# Side-chain changes in a minibinder for chloroplast initiation factor IF-1

The binder covers a patch of β-strands and neighboring loops on chloroplastic translation initiation factor IF-1 from Cupressales. The strands offer mostly nonpolar side chains, while the loops add polar and charged groups. The binder is a helical protein of 64 residues. All structures and outcomes described here are computational predictions, and none has been measured.

Target sequence: MNKKNYIIVEGLVTEAFPNGMFTVHLDNGEDVLTCISGKIRYKSIRILRGDRVKVELTPYDLRKGRIIFRCPPKSINGYDDDADVIF

Starting binder sequence: MEKEIRKLIRKALRLNSAIALLFGIRNLAQESDDYRKVAKRAIKEASKYFSPKNIRLFEGWLLN

The predicted pose of the binder on its target:
Amino acid sequence: MNKKNYIIVEGLVTEAFPNGMFTVHLDNGEDVLTCISGKIRYKSIRILRGDRVKVELTPYDLRKGRIIFRCPPKSINGYDDDADVIF
Amino acid sequence: MEKEIRKLIRKALRLNSAIALLFGIRNLAQESDDYRKVAKRAIKEASKYFSPKNIRLFEGWLLN
């Protein structure tokens, strides 16, 4: 049973803004505005449009989240399950 | 309990936010005597209004 006051939802980065914010289309169909976590910034992990990410959400602002993880790519070139992964 | 579940669903639909419903169900079930019973009942009622992707989200976070 999860007792934490946050949830983590995976999604696709659809926009990257010059101010370091990103729009993520969550797998449940909602769009949220996100920033990167300090851990992502510390590790110099670059977040780009088209990346799959895990987003941390809290009940205090339901339209904003924080990117906490960049998911590795799951497809290879020439496999068409993700035919539109290029943005 | 049924009345509170319907209030949560109406609010989530008004906000156009399944995440709002998720947090609302969690809070309601946590305040009850039987967390899983309330969560399952709320998810069943939510399935009438929310997509399968959202129902899977609710099940994963509330029951697993």
């Amino acid at each position: 049973m999860n007792k934490k006051n946050y949830i983590i939802v995976e999604g696709l980065v659809t926009e990257a803004f010059p101010n370091g914010m990103f729009t993520v289309h969550l797998d449940n169909g909602e769009d949220v505005l996100t920033c990167i976590s300090g851990k992502i910034r510390y590790k110099s992990i670059r977040i780009l449009r088209g990346d799959r990410v895990k987003v941390e959400l809290t009940p205090y602002d339901l339209r904003k989240g924080r990117i906490i993880f960049r998911c590795p790519p799951k497809s290879i070139n020439g496999y068409d399950d993700d035919a539109d992964v290029i943005f | 309990m049924e009345k509170e579940i319907r209030k949560l669903i109406r609010k989530a639909l008004r906000l156009n936010s399944a995440i709002a419903l998720l947090f609302g169900i969690r809070n309601l079930a946590q305040e009850s005597d039987d967390y899983r019973k309330v969560a399952k009942r709320a998810i069943k009622e939510a399935s009438k209004y929310f997509s399968p992707k959202n129902i899977r989200l609710f099940e994963g976070w509330l029951l697993n």

At the start, the binder's second helix lays Ile19, Leu22 and Phe23 around target Ile7, and its fourth helix meets target Ile7, Ile8 and Asn28. Each step makes one change to the current lead, the best design so far, and is judged against it.

Step 1. Changing tyrosine 35 to phenylalanine, in the binder's third helix, is predicted to stabilize the complex. The tyrosine rests against target Met1, whereas the phenylalanine, which lacks the hydroxyl, has no lasting contact with the target. The contacts do not explain the gain. This variant becomes the current lead.

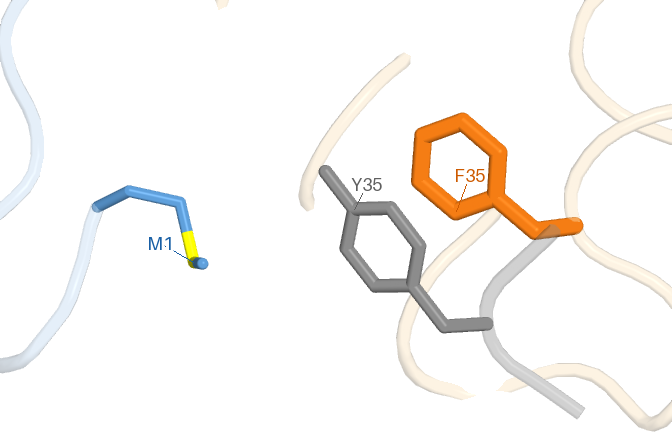
Tyrosine 35 to phenylalanine near target Met1, with the old side chain in gray, the new one in orange and target residues in blue. Dashes in these pictures mark polar contacts in a single prediction; the text goes by what most predictions agree on, which may be fewer bonds.

Step 2. With phenylalanine 23 changed to leucine in the second helix, the binder is predicted to bind far more weakly. The ring lies against target Ile7, Thr58, Pro59 and Leu62, bridging a strand and a loop, and the leucine variant cannot be placed reliably on the target. Leucine is also nonpolar, but probably lacks the reach and flat face to span these residues. Phe23 stays.

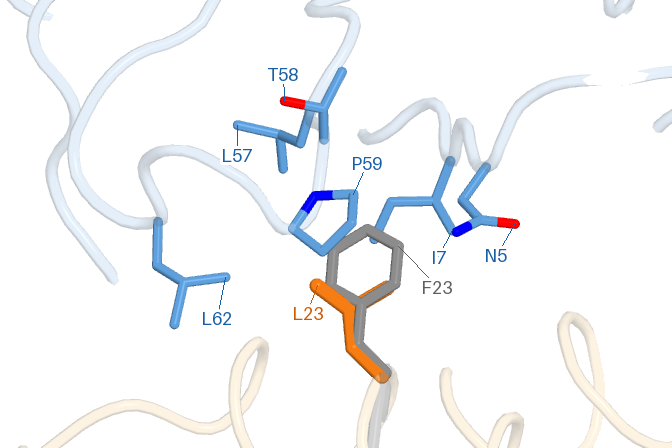
Phenylalanine 23 to leucine, overlaid on the earlier pose, with target Ile7, Thr58, Pro59 and Leu62.

Step 3. Next door, leucine 22 to phenylalanine is predicted to destabilize the complex. Leu22 touches target Ile7, and with phenylalanine the binding arrangement becomes uncertain. A rigid ring may be too bulky for this spot against the strand, so the current lead keeps its leucine.

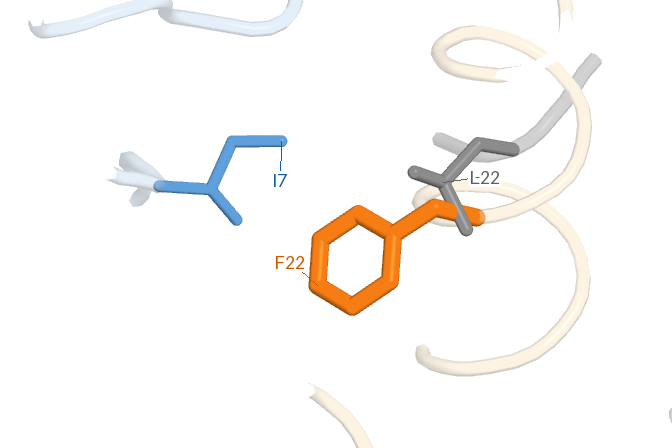
Leucine 22 to phenylalanine beside target Ile7.

Step 4. Weaker binding is predicted when binder leucine 57, in the fourth helix, changes to proline. The leucine sits against target Val9 and Asn28, while the variant finds no dependable placement. Proline lacks the amide hydrogen needed for helical hydrogen bonding, so it may distort the helix as well as remove packing surface. The change is dropped.

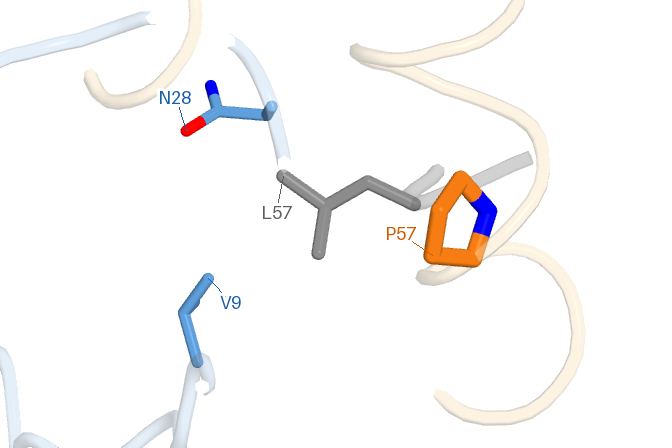
Binder leucine 57 to proline, superimposed on the earlier pose, with target Val9 and Asn28.

Step 5. Phenylalanine 23 to tyrosine is predicted to destabilize the complex greatly. The ring that meets target Ile7, Thr58, Pro59 and Leu62 is still present, yet no well-defined complex emerges. The added hydroxyl probably crowds the target loop or becomes buried without a hydrogen-bond partner. The current lead is unchanged.

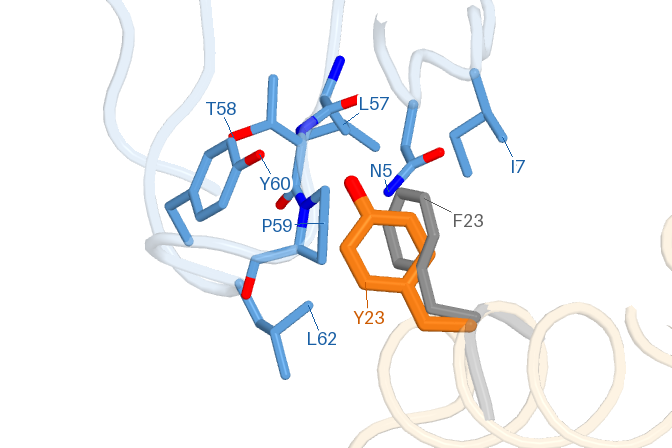
Phenylalanine 23 to tyrosine, overlaid on the earlier pose, with target Ile7, Thr58, Pro59, Tyr60 and Leu62.

Step 6. Changing isoleucine 19 to asparagine, in the second helix, gives a binder predicted to bind much more weakly. Ile19 nestles against target Glu30 and Leu57, and the variant's position on the target is unresolved. Asparagine is of broadly similar size, but its amide prefers water and likely makes a poor neighbor for the target's leucine. Ile19 is retained.

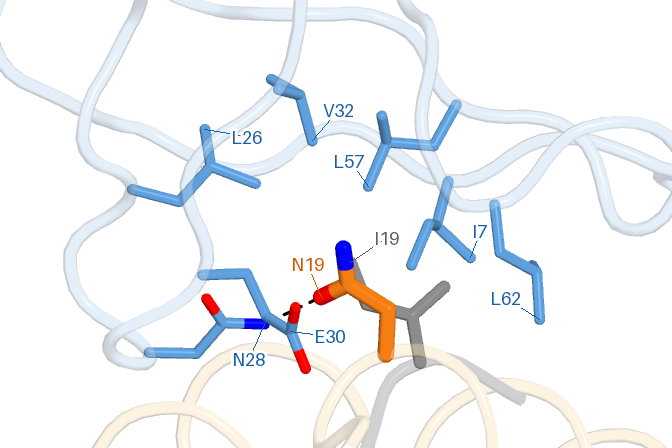
Isoleucine 19 to asparagine among target Ile7, Leu26, Glu30, Val32, Leu57 and Leu62.

Step 7. Tryptophan 61 to isoleucine, in the fourth helix, is predicted to stabilize the complex. The tryptophan covers target Ile7 and Ile8 and hydrogen-bonds to the Ile8 backbone, while isoleucine only grazes them. Elsewhere, binder Ala20, Phe23 and Lys53 gain contact with target Leu62, Leu57 and Asn28, respectively, and binder Ile19 loses its packing against target Glu30. The smaller side chain may let the rest of the binder settle closer, outweighing the local loss. Ile61 joins Phe35 in the current lead.

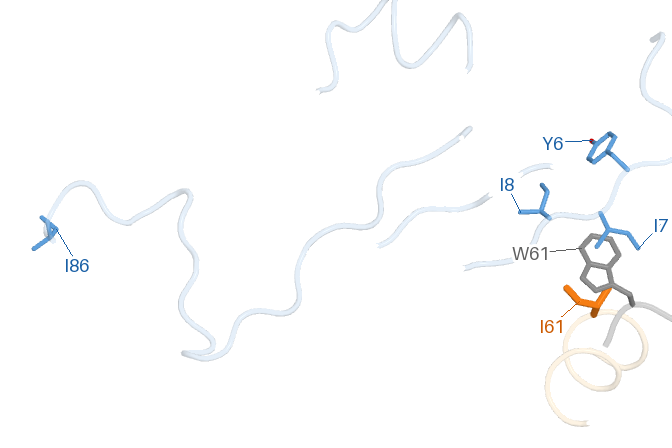
Tryptophan 61 to isoleucine with target Tyr6, Ile7, Ile8 and Ile86.

Step 8. When asparagine 16, in the loop after the first helix, changes to glutamate, the binder is predicted to bind far more weakly. Asn16 hydrogen-bonds through its backbone to target Arg63, and the variant has no trustworthy binding geometry. Glutamate has the same backbone and might be expected to suit an arginine, so this contact leaves the result unexplained. Asn16 stays.

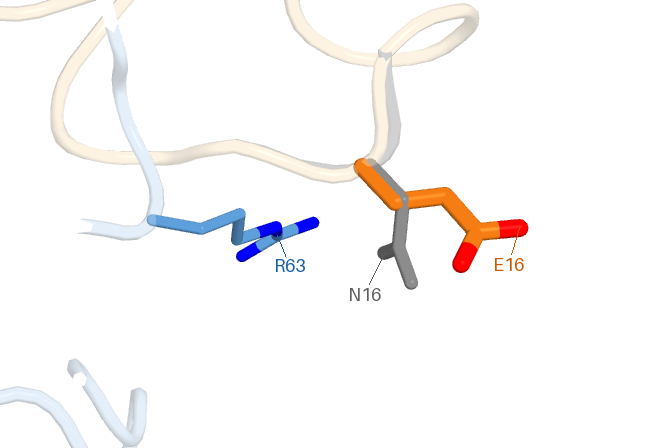
Asparagine 16 to glutamate, placed in the earlier pose, near target Arg63.

Step 9. Leucine 22 to isoleucine is predicted to leave binding about the same. Either side chain rests on target Ile7, which binder Ile19 now touches too. Together with step 3, this suggests that the position accepts a medium-sized aliphatic group more readily than a ring. With no clear gain, the current lead keeps Leu22.

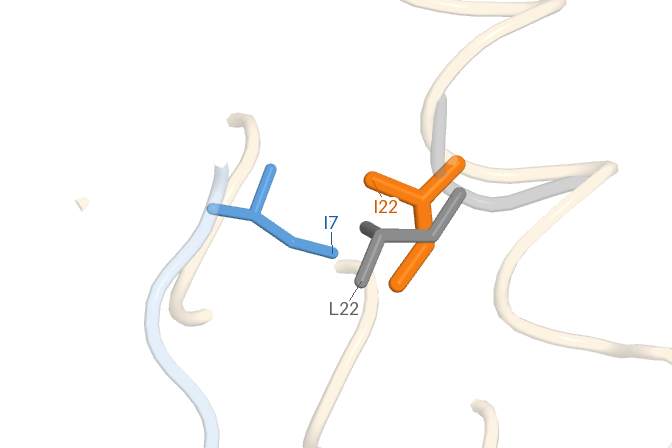
Leucine 22 to isoleucine beside target Ile7.

Step 10. In the first helix, leucine 15 to glutamate is predicted to destabilize the complex. Leucine only brushes target Leu62 and Arg63, and glutamate makes no persistent contact. The backbone hydrogen bond from binder Asn16 to target Arg63 also disappears, as does the packing of binder Ala20 against target Leu62. Leu15 may therefore help position its neighbors, and it is kept.

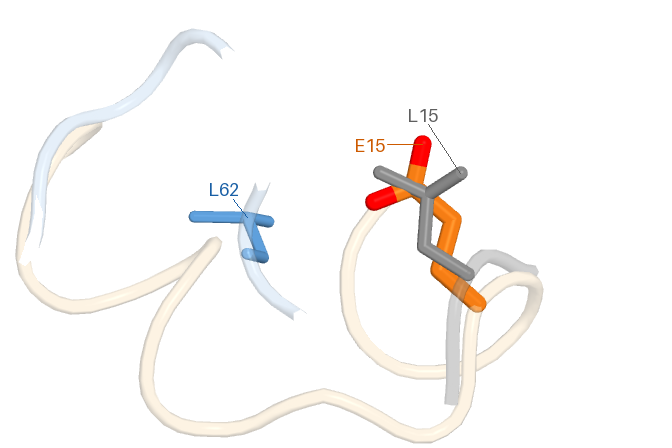
Leucine 15 to glutamate near target Leu62.

Step 11. Changing asparagine 16 to lysine has essentially no effect on predicted binding. The hydrogen bond to target Arg63 survives, as suits an interaction made by the binder's backbone. Since a long, positive side chain is tolerated, the loss in step 8 may stem from negative charge rather than length. The current lead retains asparagine.

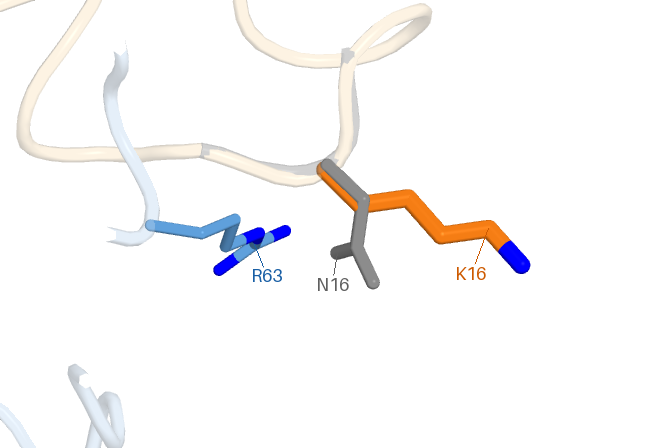
Asparagine 16 to lysine near target Arg63.

Step 12. Phenylalanine 23 to threonine is predicted to destabilize the complex severely. In the current lead the ring meets target Tyr6, Ile7, Leu57, Thr58, Pro59 and Leu62, but the threonine variant has no convincing fit to the target. A short, partly polar side chain presumably leaves much of this surface uncovered. The change is set aside.

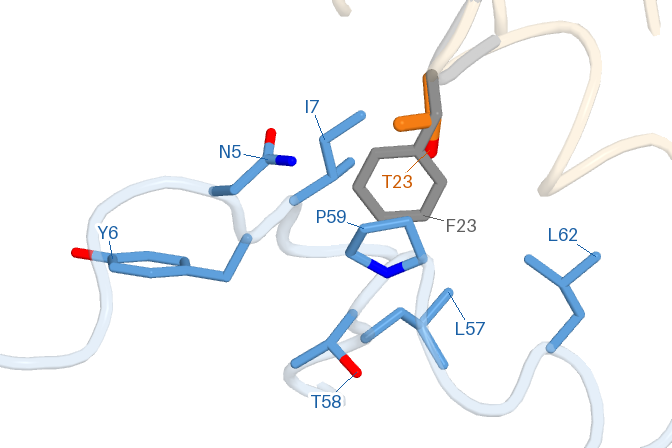
Phenylalanine 23 to threonine, overlaid on the earlier pose, with target Tyr6, Ile7, Leu57, Thr58, Pro59 and Leu62.

Step 13. With arginine 26 changed to glutamate in the second helix, the binder is predicted to bind more weakly. Arginine hydrogen-bonds to the backbone of target Tyr6 and lies along target Ile7. Glutamate scarcely reaches either, and binder Ala20 parts from target Leu62. A likely cause is that the shorter, acidic side chain cannot donate a hydrogen bond to a backbone carbonyl. Arg26 remains.

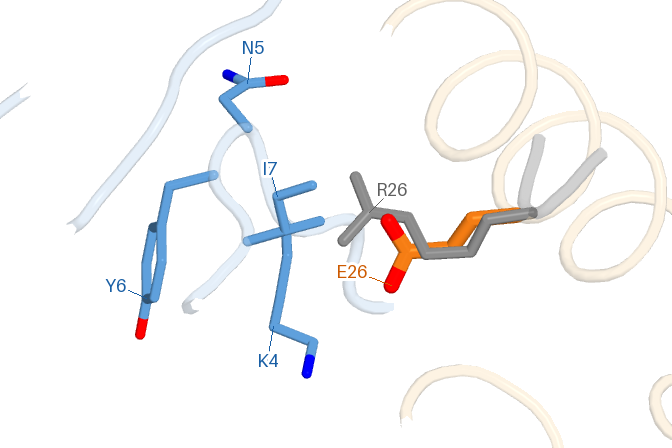
Arginine 26 to glutamate with target Lys4, Asn5, Tyr6 and Ile7.

Step 14. Arginine 26 to glutamine is also predicted to destabilize the complex. Glutamine loses the backbone hydrogen bond and merely skims target Tyr6 and Ile7. Binder Ile19 gains contact with target Ile7, but binder Ala20 again loses target Leu62. Because glutamine is neutral and can donate hydrogen bonds, arginine's advantage probably lies in its reach or its positive guanidinium group. The current lead stands.

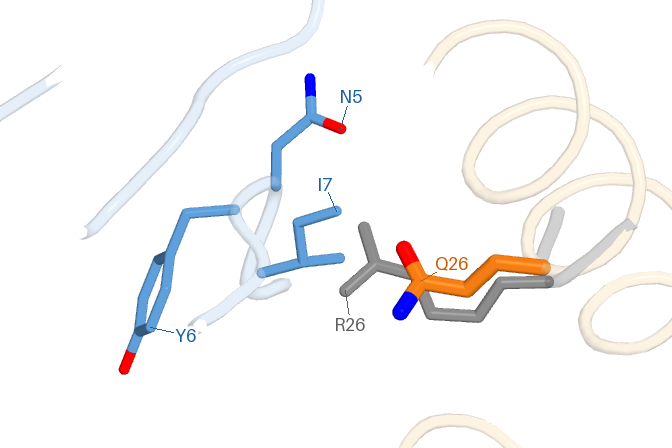
Arginine 26 to glutamine with target Asn5, Tyr6 and Ile7.

Step 15. Changing binder leucine 57 to tryptophan gives a design predicted to bind far more tightly. Tryptophan keeps leucine's contacts with target Val9 and Asn28 and extends to target Asp27. Binder Ile19 and Ile61 gain packing against target Glu30 and Val9, respectively, while binder Asn16 and Ala20 lose their links to target Arg63 and Leu62. The broad indole ring, largely nonpolar but with a polar edge, plausibly suits this junction of nonpolar strand and polar loop. Trp57 is carried into the current lead.

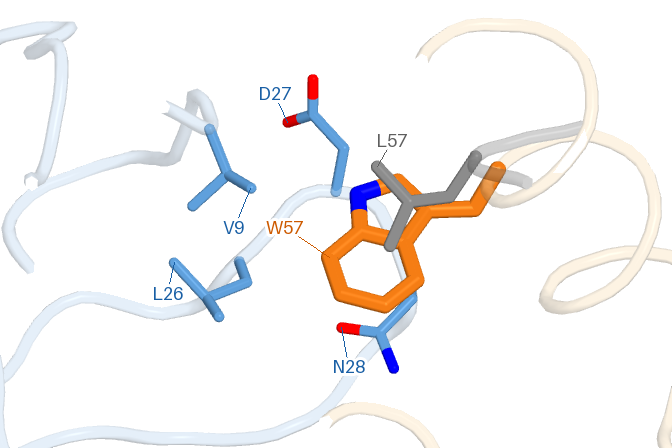
Binder leucine 57 to tryptophan with target Val9, Leu26, Asp27 and Asn28.

Step 16. Phenylalanine 23 to isoleucine is predicted to destabilize the complex sharply. Isoleucine still touches target Ile7 and Pro59 but gives up target Tyr6, Leu57 and Thr58. Binder Ile19 also loses target Leu57, although binder Trp57 picks up target Leu26. Read alongside leucine, tyrosine and threonine, this suggests that the site needs the shape of a plain aromatic ring. Phe23 is kept.

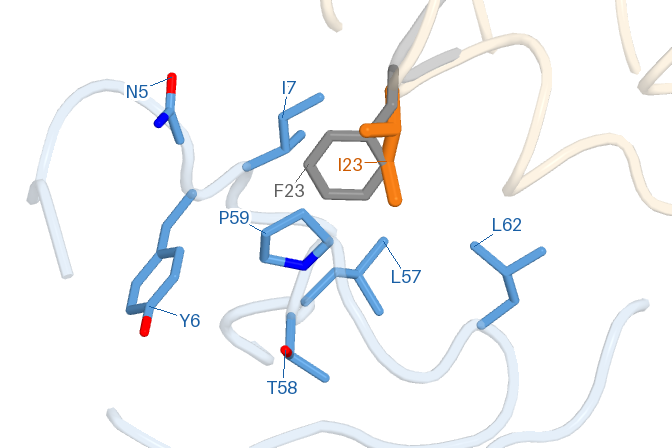
Phenylalanine 23 to isoleucine among target Tyr6, Ile7, Leu57, Thr58, Pro59 and Leu62.

Step 17. After the change of isoleucine 19 to lysine, the binder is predicted to bind much more weakly. Isoleucine sits among target Leu26, Glu30, Leu57 and Leu62, and the lysine variant cannot be positioned with any certainty. Lysine could in principle pair with the glutamate, but burying a charge among leucines probably costs more than that pairing returns. Ile19 stays.

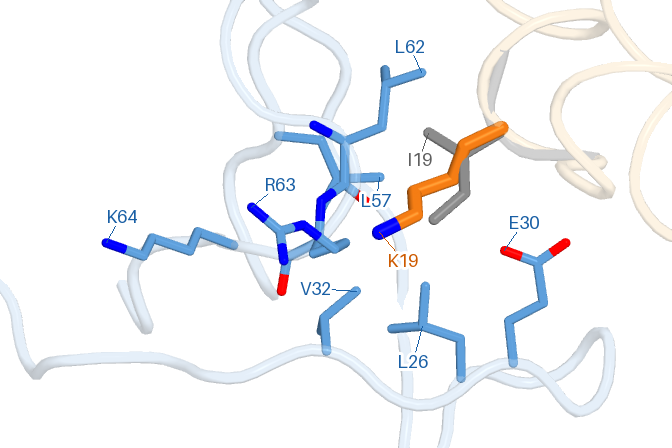
Isoleucine 19 to lysine, superimposed on the earlier pose, with target Leu26, Glu30, Val32, Leu57 and Leu62.

The best design overall comes from step 15 and combines tyrosine 35 to phenylalanine, tryptophan 61 to isoleucine and leucine 57 to tryptophan. It is predicted to bind far more tightly than the starting design, and its interface is modelled with confidence.

Final binder sequence: MEKEIRKLIRKALRLNSAIALLFGIRNLAQESDDFRKVAKRAIKEASKYFSPKNIRWFEGILLN

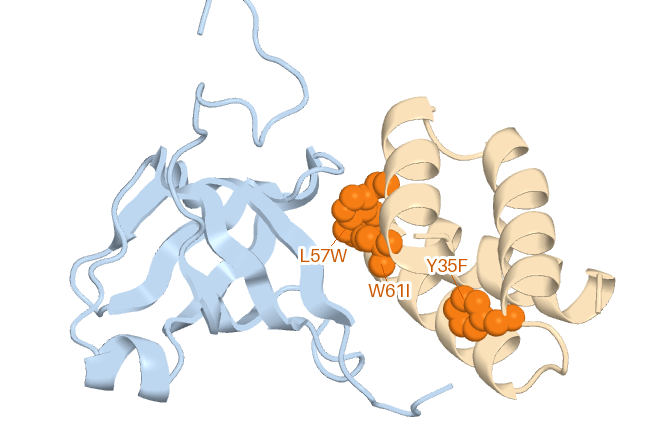
The whole final complex, with the target in pale blue, the binder in pale orange and the side chains that differ from the start as orange spheres.

For this target, the predictions favor a nonpolar center on the binder's second helix. Position 23 calls for phenylalanine to span target Tyr6, Ile7 and Leu57 to Pro59, position 19 for a nonpolar side chain such as isoleucine among the target's leucines, and position 22 for leucine or isoleucine against target Ile7. Beside them, arginine at 26 reaches the backbone of target Lys4 and Tyr6.

On the fourth helix, the predictions favor tryptophan at 57, over target Val9, Asp27 and Asn28, with the smaller isoleucine at 61. Phenylalanine is preferred to tyrosine at 35, though it makes no steady contact. Binder Ala18 hydrogen-bonds through its backbone to target Glu30, binder Glu31 forms a salt bridge with target Lys3, and binder Lys53 and Asn54 meet target Asn28, but no step tests these positions.

The changes predicted to weaken binding most are a smaller or hydroxyl-bearing side chain at binder position 23, a polar or charged one at 19, and glutamate at 16. The predictions also argue against phenylalanine at 22, glutamate at 15, glutamate or glutamine at 26, and proline at 57.